User: The target is archaeal translation initiation factor 1A 1.

Target sequence: MTLADLKKPTSRATPSTEETFTRVRTPRRENNEILATVESLLGANRLRLRCMDGVVRMGRIPGSMKKKTWIREGDVVIVVPWEFQNEKADVIWKYTRPQVDWLERKGYLKG

Starting minibinder: MSKKQRRGWRVYRKYQRIIFRIAMYLYRQSTSEEAKARIPALTDRMVDIIDAIIDALAGNDDILDALLQ

In silico complex, binder last:
Amino acid sequence: MTLADLKKPTSRATPSTEETFTRVRTPRRENNEILATVESLLGANRLRLRCMDGVVRMGRIPGSMKKKTWIREGDVVIVVPWEFQNEKADVIWKYTRPQVDWLERKGYLKG
Amino acid sequence: MSKKQRRGWRVYRKYQRIIFRIAMYLYRQSTSEEAKARIPALTDRMVDIIDAIIDALAGNDDILDALLQ
């Protein structure tokens, strides 16, 4: 099993560009990244996150992300918990629906 | 994630860690529970300010690179 397996085209080969073969980003343990589900929107670019480690955190949407990404309840995201206050986190990535489906098939969302 | 977003995130992360070290130091040195209670809100505001500054610098790779050094 190699990284090439993450780049293999799927049965949805009707898209024909190499861009469609980009692997689904997974959280990096060395960067303290974790998966979370957006439980609710709190306003002011803040989210209530149900994190895969079992902790509910207040998420913060960085400025670089909020201009390009629309985050909604039920979305799956990657977050980095704050070192100072573990109950807070920064959102660094949002998955598309097909990517969430991939994560489910691979077991990343098993709590 | 674009190369520009990754650079901005790295700068944000660098200064966020500095803010967190200062916050933890002030928390440990404080003898007043009232002062300790103010540190989380101050930290939130500082993080938002740094993020806004870095977001305003988006597209200026020379400045962002200098901040990473």
């Amino acid at each position: 099993m190699t990284l090439a397996d993450l780049k293999k085209p799927t049965s949805r080969a009707t898209p024909s560009t190499e861009e469609t073969f980009t692997r689904v980003r997974t959280p990096r343990r060395e960067n303290n990244e974790i998966l979370a589900t957006v439980e609710s929107l709190l306003g002011a670019n803040r989210l209530r996150l149900r994190c895969m480690d079992g902790v509910v955190r207040m998420g913060r949407i960085p400025g670089s992300m909020k201009k390009k990404t629309w985050i909604r309840e039920g979305d799956v995201v990657i977050v980095v918990p704050w070192e100072f206050q573990n109950e807070k986190a920064d959102v660094i990535w949002k998955y598309t629906r097909p990517q969430v489906d991939w994560l489910e098939r691979k077991g990343y969302l098993k709590g | 994630m674009s190369k520009k977003q990754r650079r901005g995130w790295r700068v944000y992360r660098k200064y966020q860690r500095i803010i967190f070290r200062i916050a933890m130091y002030l928390y440990r040195q404080s003898t007043s529970e009232e002062a300790k209670a103010r540190i989380p809100a101050l930290t939130d505001r500082m993080v938002d300010i740094i993020d806004a500054i870095i977001d305003a610098l988006a597209g200026n790779d020379d400045i962002l690179d200098a901040l990473l050094q």

All structures and binding effects here come from computation rather than measurement.

The first step is R13N. The binder's Arg13 only grazes the target's Val80. What happens?

Advisor: The mutation is predicted to weaken binding greatly, and no reliable bound structure emerges. So faint a contact does not explain the loss, though arginine's charge or length may matter.

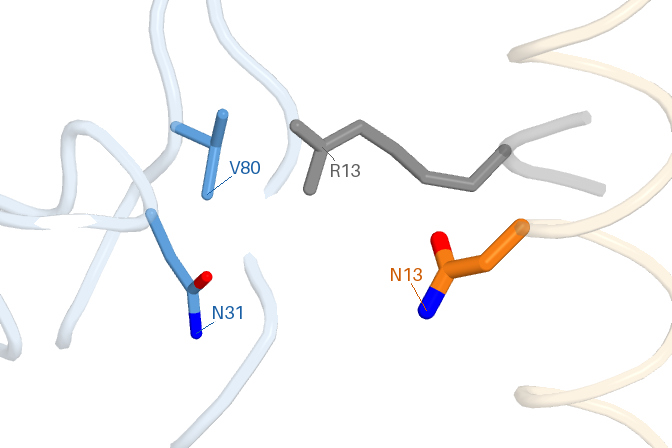
R13N near the target's Asn31 and Val80, with the old side chain gray, the new one orange and target residues blue. Here and below, any dashes link polar atoms that lie close in one sampled model; some don't hold up in repeat predictions, and the text doesn't count them.

User: Back on the starting design, what about M1D? The binder's Met1 rests against the target's Trp93.

Advisor: Predicted binding is about the same, so methionine stays. Asp1 makes no lasting contact, which suggests that the Trp93 contact contributes little here.

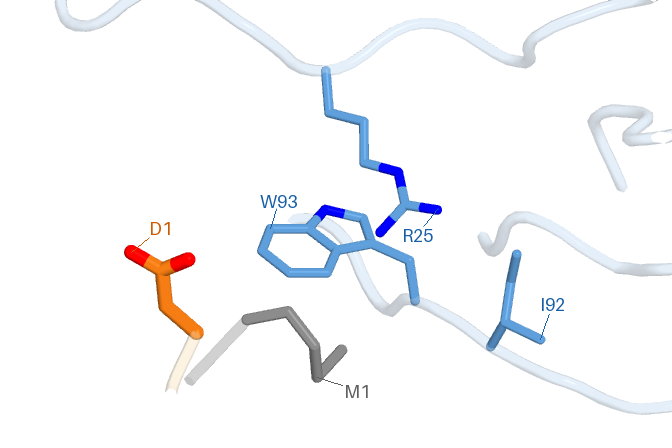
M1D with the target's Arg25, Ile92 and Trp93.

User: Gln5, in the binder's first helix, hydrogen-bonds to the backbone of the target's Ser64. How does Q5E fare?

Advisor: The modelled interface improves, making this the best design so far. Glu5 lies against the target's Lys68 and forms a salt bridge with it. That charge pairing probably outweighs both the old hydrogen bond and a lost contact between the binder's Asp44 and the target's Trp82.

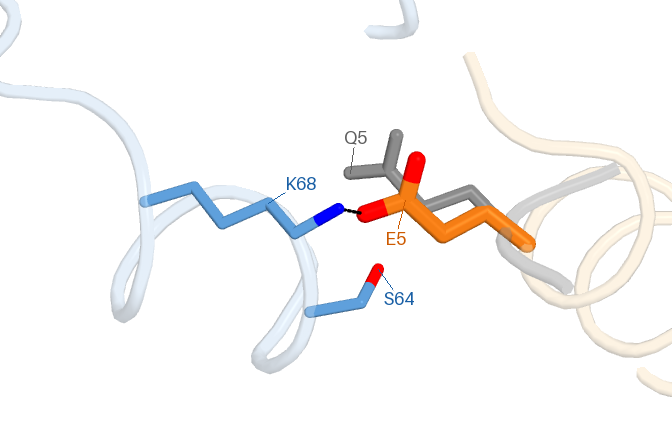
Q5E with the target's Ser64 and Lys68.

User: With Glu5 in place, the binder's Met1 just brushes the target's Arg25, Ile92 and Trp93. What does M1I do?

Advisor: It is expected to hurt and is not kept. Ile1 does sit against Trp93, so the contacts offer no clear explanation.

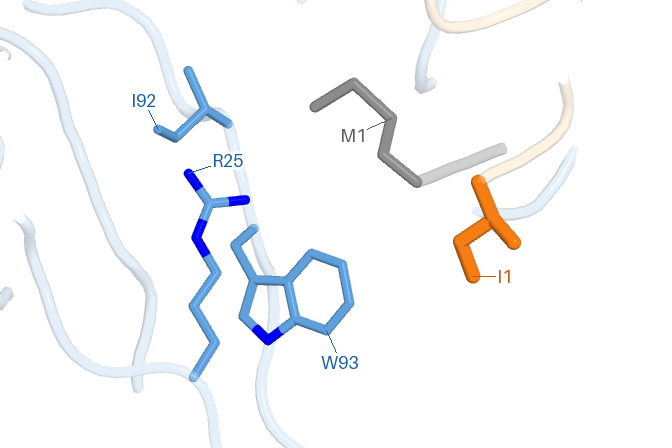
M1I with the target's Arg25, Ile92 and Trp93.

User: Next is D51E, in the binder's second helix. Asp51 lies against the target's Arg60 and Pro62, forms a salt bridge with Arg60 and hydrogen-bonds to the Gly63 backbone.

Advisor: This variant is predicted to bind far more weakly. Glu51 keeps the salt bridge, the hydrogen bond and the Pro62 contact, and the binder's Pro40 even gains contacts with the target's Phe84 and Gln85. Only the packing against Arg60 goes, which hardly explains the drop. Perhaps the site fits a short side chain and an extra carbon strains it.

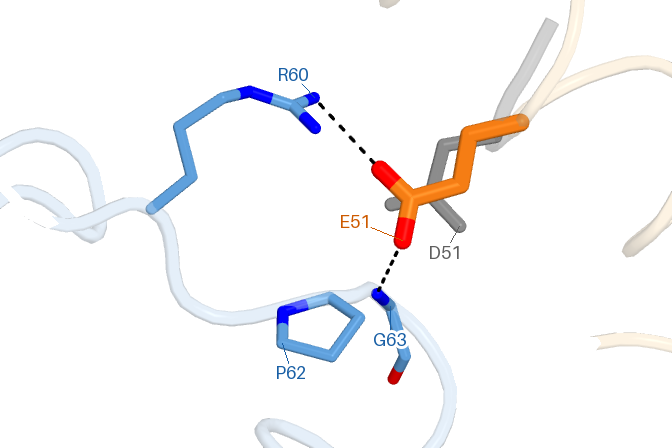
D51E with the target's Arg60, Pro62 and Gly63.

User: The binder's Phe20 nestles against the target's Trp82, Glu83 and Phe84. How about F20R?

Advisor: The calculation strongly disfavors it and finds no convincing placement for the binder. A flexible, charged side chain is probably a poor substitute for a nonpolar ring beside two aromatic residues.

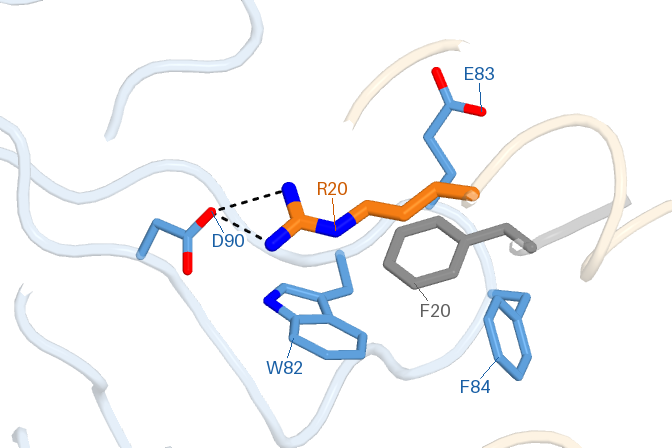
F20R with the target's Trp82, Glu83, Phe84 and Asp90.

User: And D51Y, replacing the binder aspartate that engages the target's Arg60, Pro62 and Gly63?

Advisor: The modelled interface deteriorates sharply, leaving no dependable bound arrangement. Tyrosine cannot form the salt bridge and is much bulkier. Together with the glutamate result, this suggests that the position needs a compact acid.

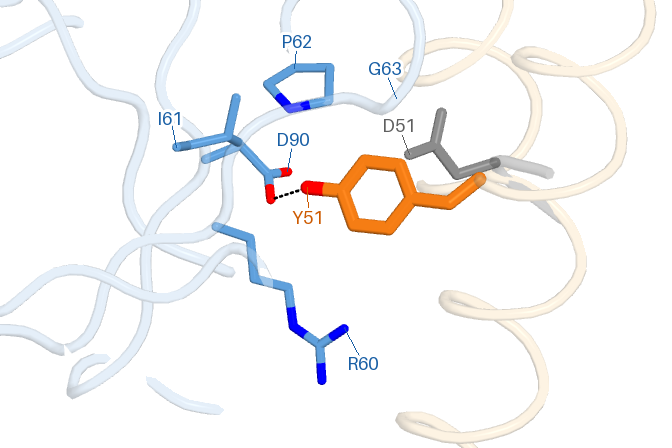
D51Y with the target's Arg60, Ile61, Pro62, Gly63 and Asp90.

User: The binder's Gln16 hydrogen-bonds to the target's Asp90. What comes of Q16Y?

Advisor: Binding is predicted to be much weaker, and the binder's position becomes uncertain. A rigid ring likely cannot put its hydroxyl where glutamine's amide meets Asp90, and it may crowd its neighbors.

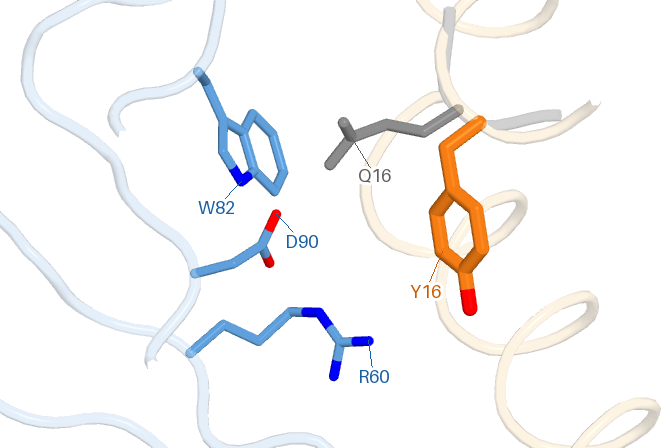
Q16Y overlaid on the earlier pose, with the target's Arg60, Trp82 and Asp90.

User: What about T43D? The binder's Thr43 sits against the target's Phe84.

Advisor: It is expected to hurt badly, with no trustworthy complex to inspect. Threonine offers the ring a methyl group, whereas aspartate would presumably have to shed water and bury a charge against it.

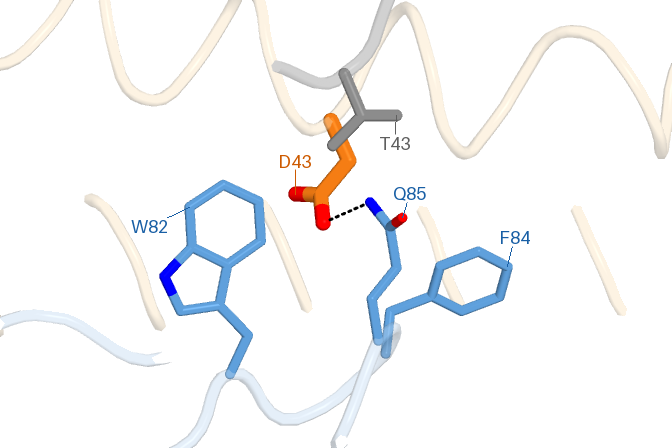
T43D with the target's Trp82, Phe84 and Gln85.

User: Now R13E. In the best design so far, the binder's Arg13 makes only glancing contact with the target's Val80 and Glu83.

Advisor: The calculation heavily disfavors this and cannot place the binder with confidence. Direct contacts again explain little. Both asparagine and glutamate remove a positive charge near the target's acidic Glu83 and Asp90, so longer-range attraction may be involved.

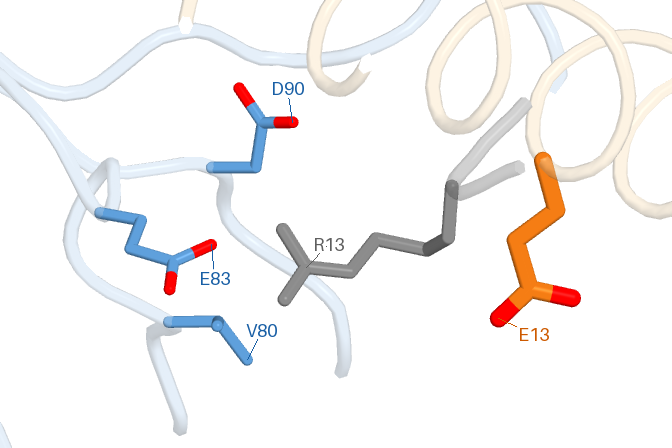
R13E with the target's Val80, Glu83 and Asp90.

User: How does F20I do, swapping the binder's ring beside the target's Trp82, Glu83 and Phe84 for a branched chain?

Advisor: It is predicted to weaken binding. Ile20 still touches Trp82 and Phe84, and the binder's Arg21 gains a salt bridge to Glu83. However, the binder's Ala23 and Ile39 lose Phe84, and its Pro40 no longer rests on the target's Gln85. Being nonpolar seems insufficient; the ring's shape may help seat this whole patch.

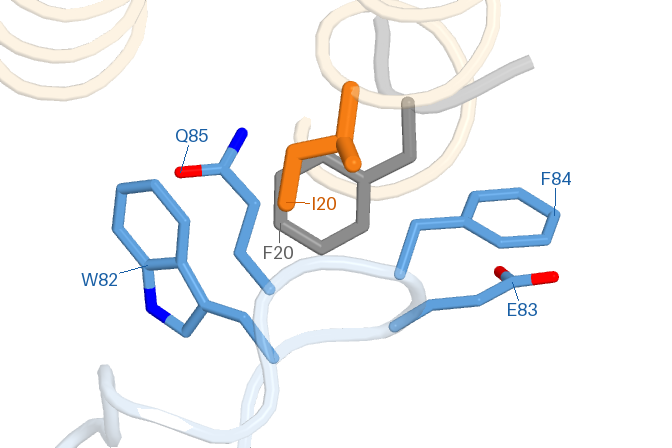
F20I with the target's Trp82, Glu83, Phe84 and Gln85.

User: What of M1S, where the binder's methionine skims the target's Arg25, Ile92 and Trp93?

Advisor: The modelled interface deteriorates. Ser1 has no stable contact, while the binder's Asp44 regains the target's Trp82. Since aspartate also lacks contacts here without a penalty in the starting design, the cause is unclear.

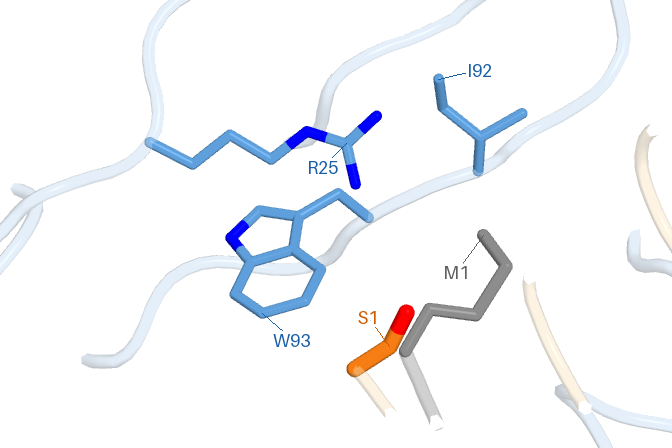
M1S with the target's Arg25, Ile92 and Trp93.

User: F20Y adds a hydroxyl to the binder ring that meets the target's Trp82, Glu83 and Phe84. What is the result?

Advisor: The variant is predicted to bind much more weakly, and its placement is unreliable. The ring's tip may sit in a snug, nonpolar space with no room or partner for a hydroxyl.

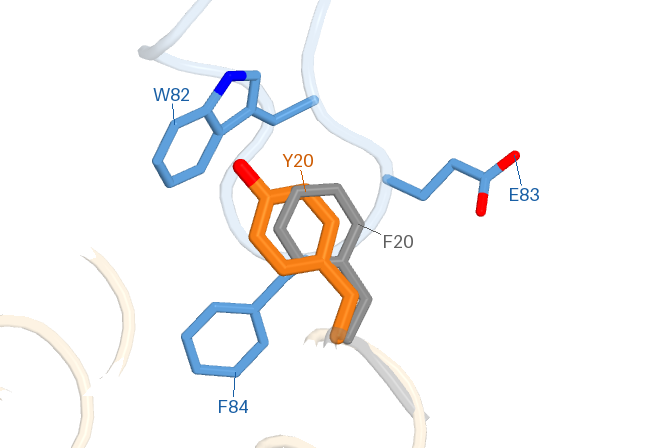
F20Y overlaid on the earlier pose, with the target's Trp82, Glu83 and Phe84.

User: The binder's Ile39 leans on the target's Phe84. What happens with I39R?

Advisor: A large loss of binding is predicted, with no well-defined complex. As at positions 20 and 43, bringing a charge into the cluster around Phe84 appears costly.

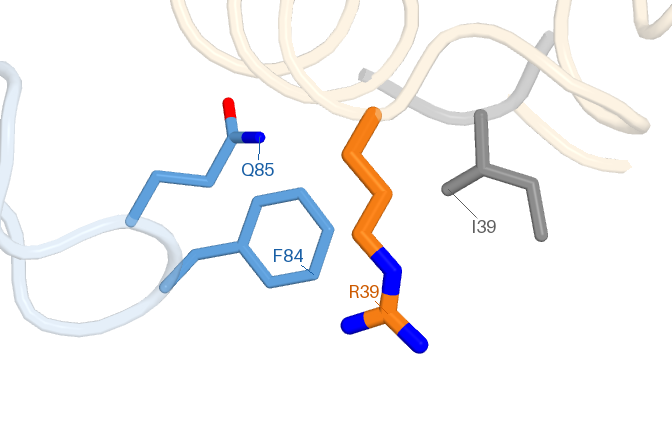
I39R overlaid on the earlier pose, with the target's Phe84 and Gln85.

User: Gly8, in the binder's first helix, has no consistent contact with the target. How about G8Q?

Advisor: The calculation favors it, and it joins Q5E in the best design so far. Gln8 reaches the target's Ser64, and the binder's Trp9 picks up contact with the target's Pro62. Glutamine probably fills an empty spot, and it may also steady the helix, since glycine is a poor helix former.

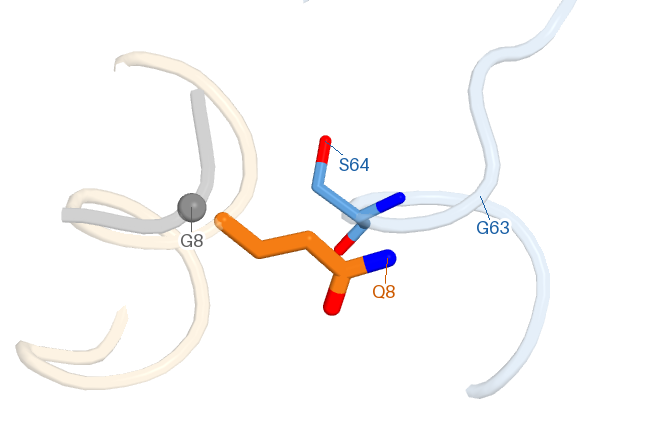
G8Q with the target's Gly63 and Ser64.

User: And E33P? Glu33, early in the binder's second helix, makes no regular contact with the target.

Advisor: The modelled interface is essentially unchanged, so the mutation is not adopted. Pro33 also stays clear of the target. Proline is often tolerated in a helix's first turn, which may explain the lack of a penalty.

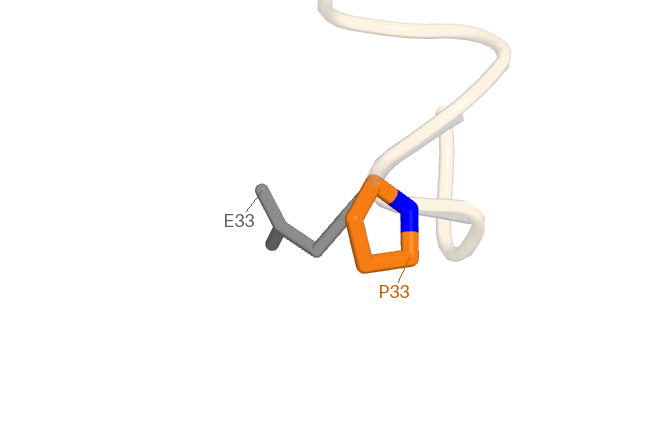
E33P, with no target residue close enough to draw.

User: What does M1S do in the design carrying Gln8, where the binder's Met1 rests on the target's Ile92?

Advisor: Predicted binding stays about level, and Met1 remains. Ser1 finds no steady partner, and the binder's Glu5 stops packing against the target's Lys68. The same mutation is disfavored before G8Q, so the role of this loose end seems to depend on context.

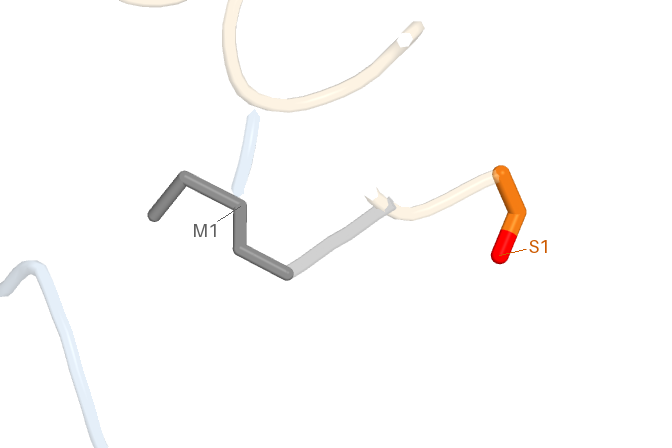
M1S with the old binder overlaid on the new pose and no target residue close enough to draw.

User: Next is F20H, again at the binder phenylalanine touching the target's Trp82, Glu83 and Phe84.

Advisor: It is expected to hurt. His20 keeps all three contacts. Elsewhere, the binder's Tyr12 gains the target's Pro62, while its Glu5 loses packing against the target's Lys68. The smaller, more polar ring probably complements the aromatic patch less well than phenylalanine.

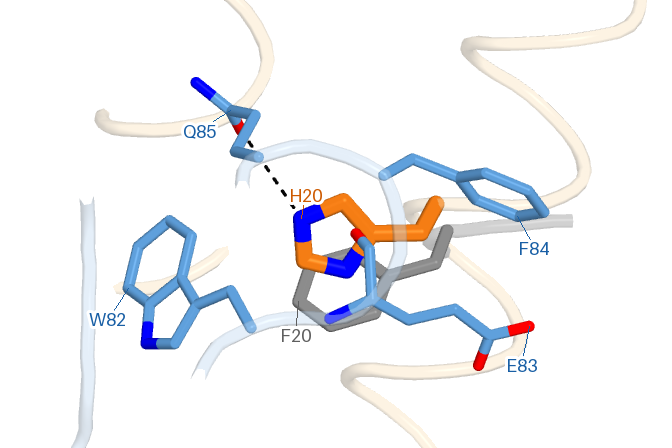
F20H with the target's Trp82, Glu83, Phe84 and Gln85.

User: The binder's Pro40 makes a backbone hydrogen bond to the target's Gln85. How does P40I fare?

Advisor: It is predicted to strengthen binding and is carried forward. Ile40 packs against the target's Phe84 and Gln85, while the neighboring Ile39 gives up its Phe84 contact. The larger nonpolar side chain likely covers the ring better, and removing a proline may relax the helix.

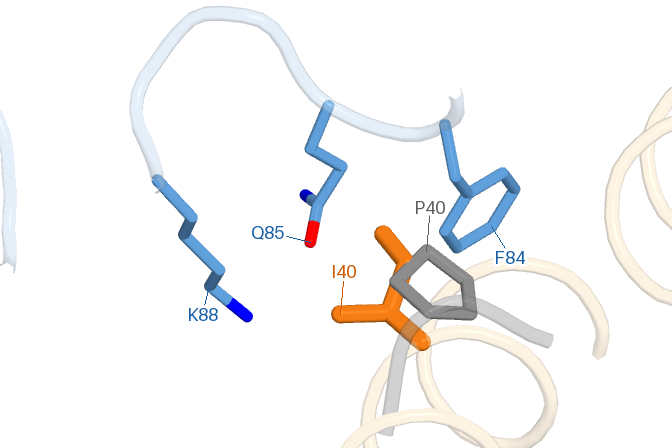
P40I with the target's Phe84, Gln85 and Lys88.

User: Which design is best overall, and what does this target want from a binder?

Advisor: The best combines Q5E, G8Q and P40I. It has a confidently modelled interface and is predicted to bind far more tightly than the starting design.

Final sequence: MSKKERRQWRVYRKYQRIIFRIAMYLYRQSTSEEAKARIIALTDRMVDIIDAIIDALAGNDDILDALLQ

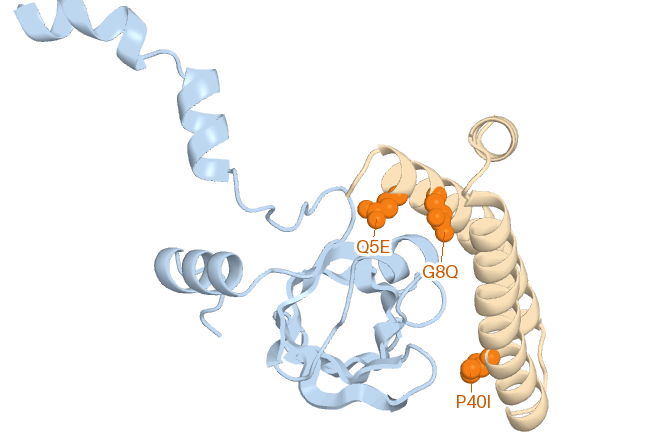
The final complex, with the target pale blue, the binder pale orange and side chains that differ from the start as orange spheres.

The predictions favor a close, largely nonpolar fit around the target's Trp82 and Phe84. The binder supplies it through Phe20, Ile40 and Thr43, supported by Ala23, Met24, Tyr27 and Val47. Phenylalanine outperforms every replacement tried at position 20.

They also favor acids facing the target's basic residues: Glu5 with Lys68, and a short Asp51 with Arg60. The binder's Asp44, Asp48 and Asp55 add salt bridges, though none is tested by mutation. Along the first helix, glutamine suits position 8 beside the target's Ser64 and position 16 beside its Asp90, which the binder's Trp9 and Tyr12 also contact. Arg13 is worth keeping despite its faint contacts, while no change tried at positions 1 or 33 helps.

The calculations argue against charges at binder positions 20, 39 and 43, tyrosine at 16 or 20, and anything longer than aspartate at 51.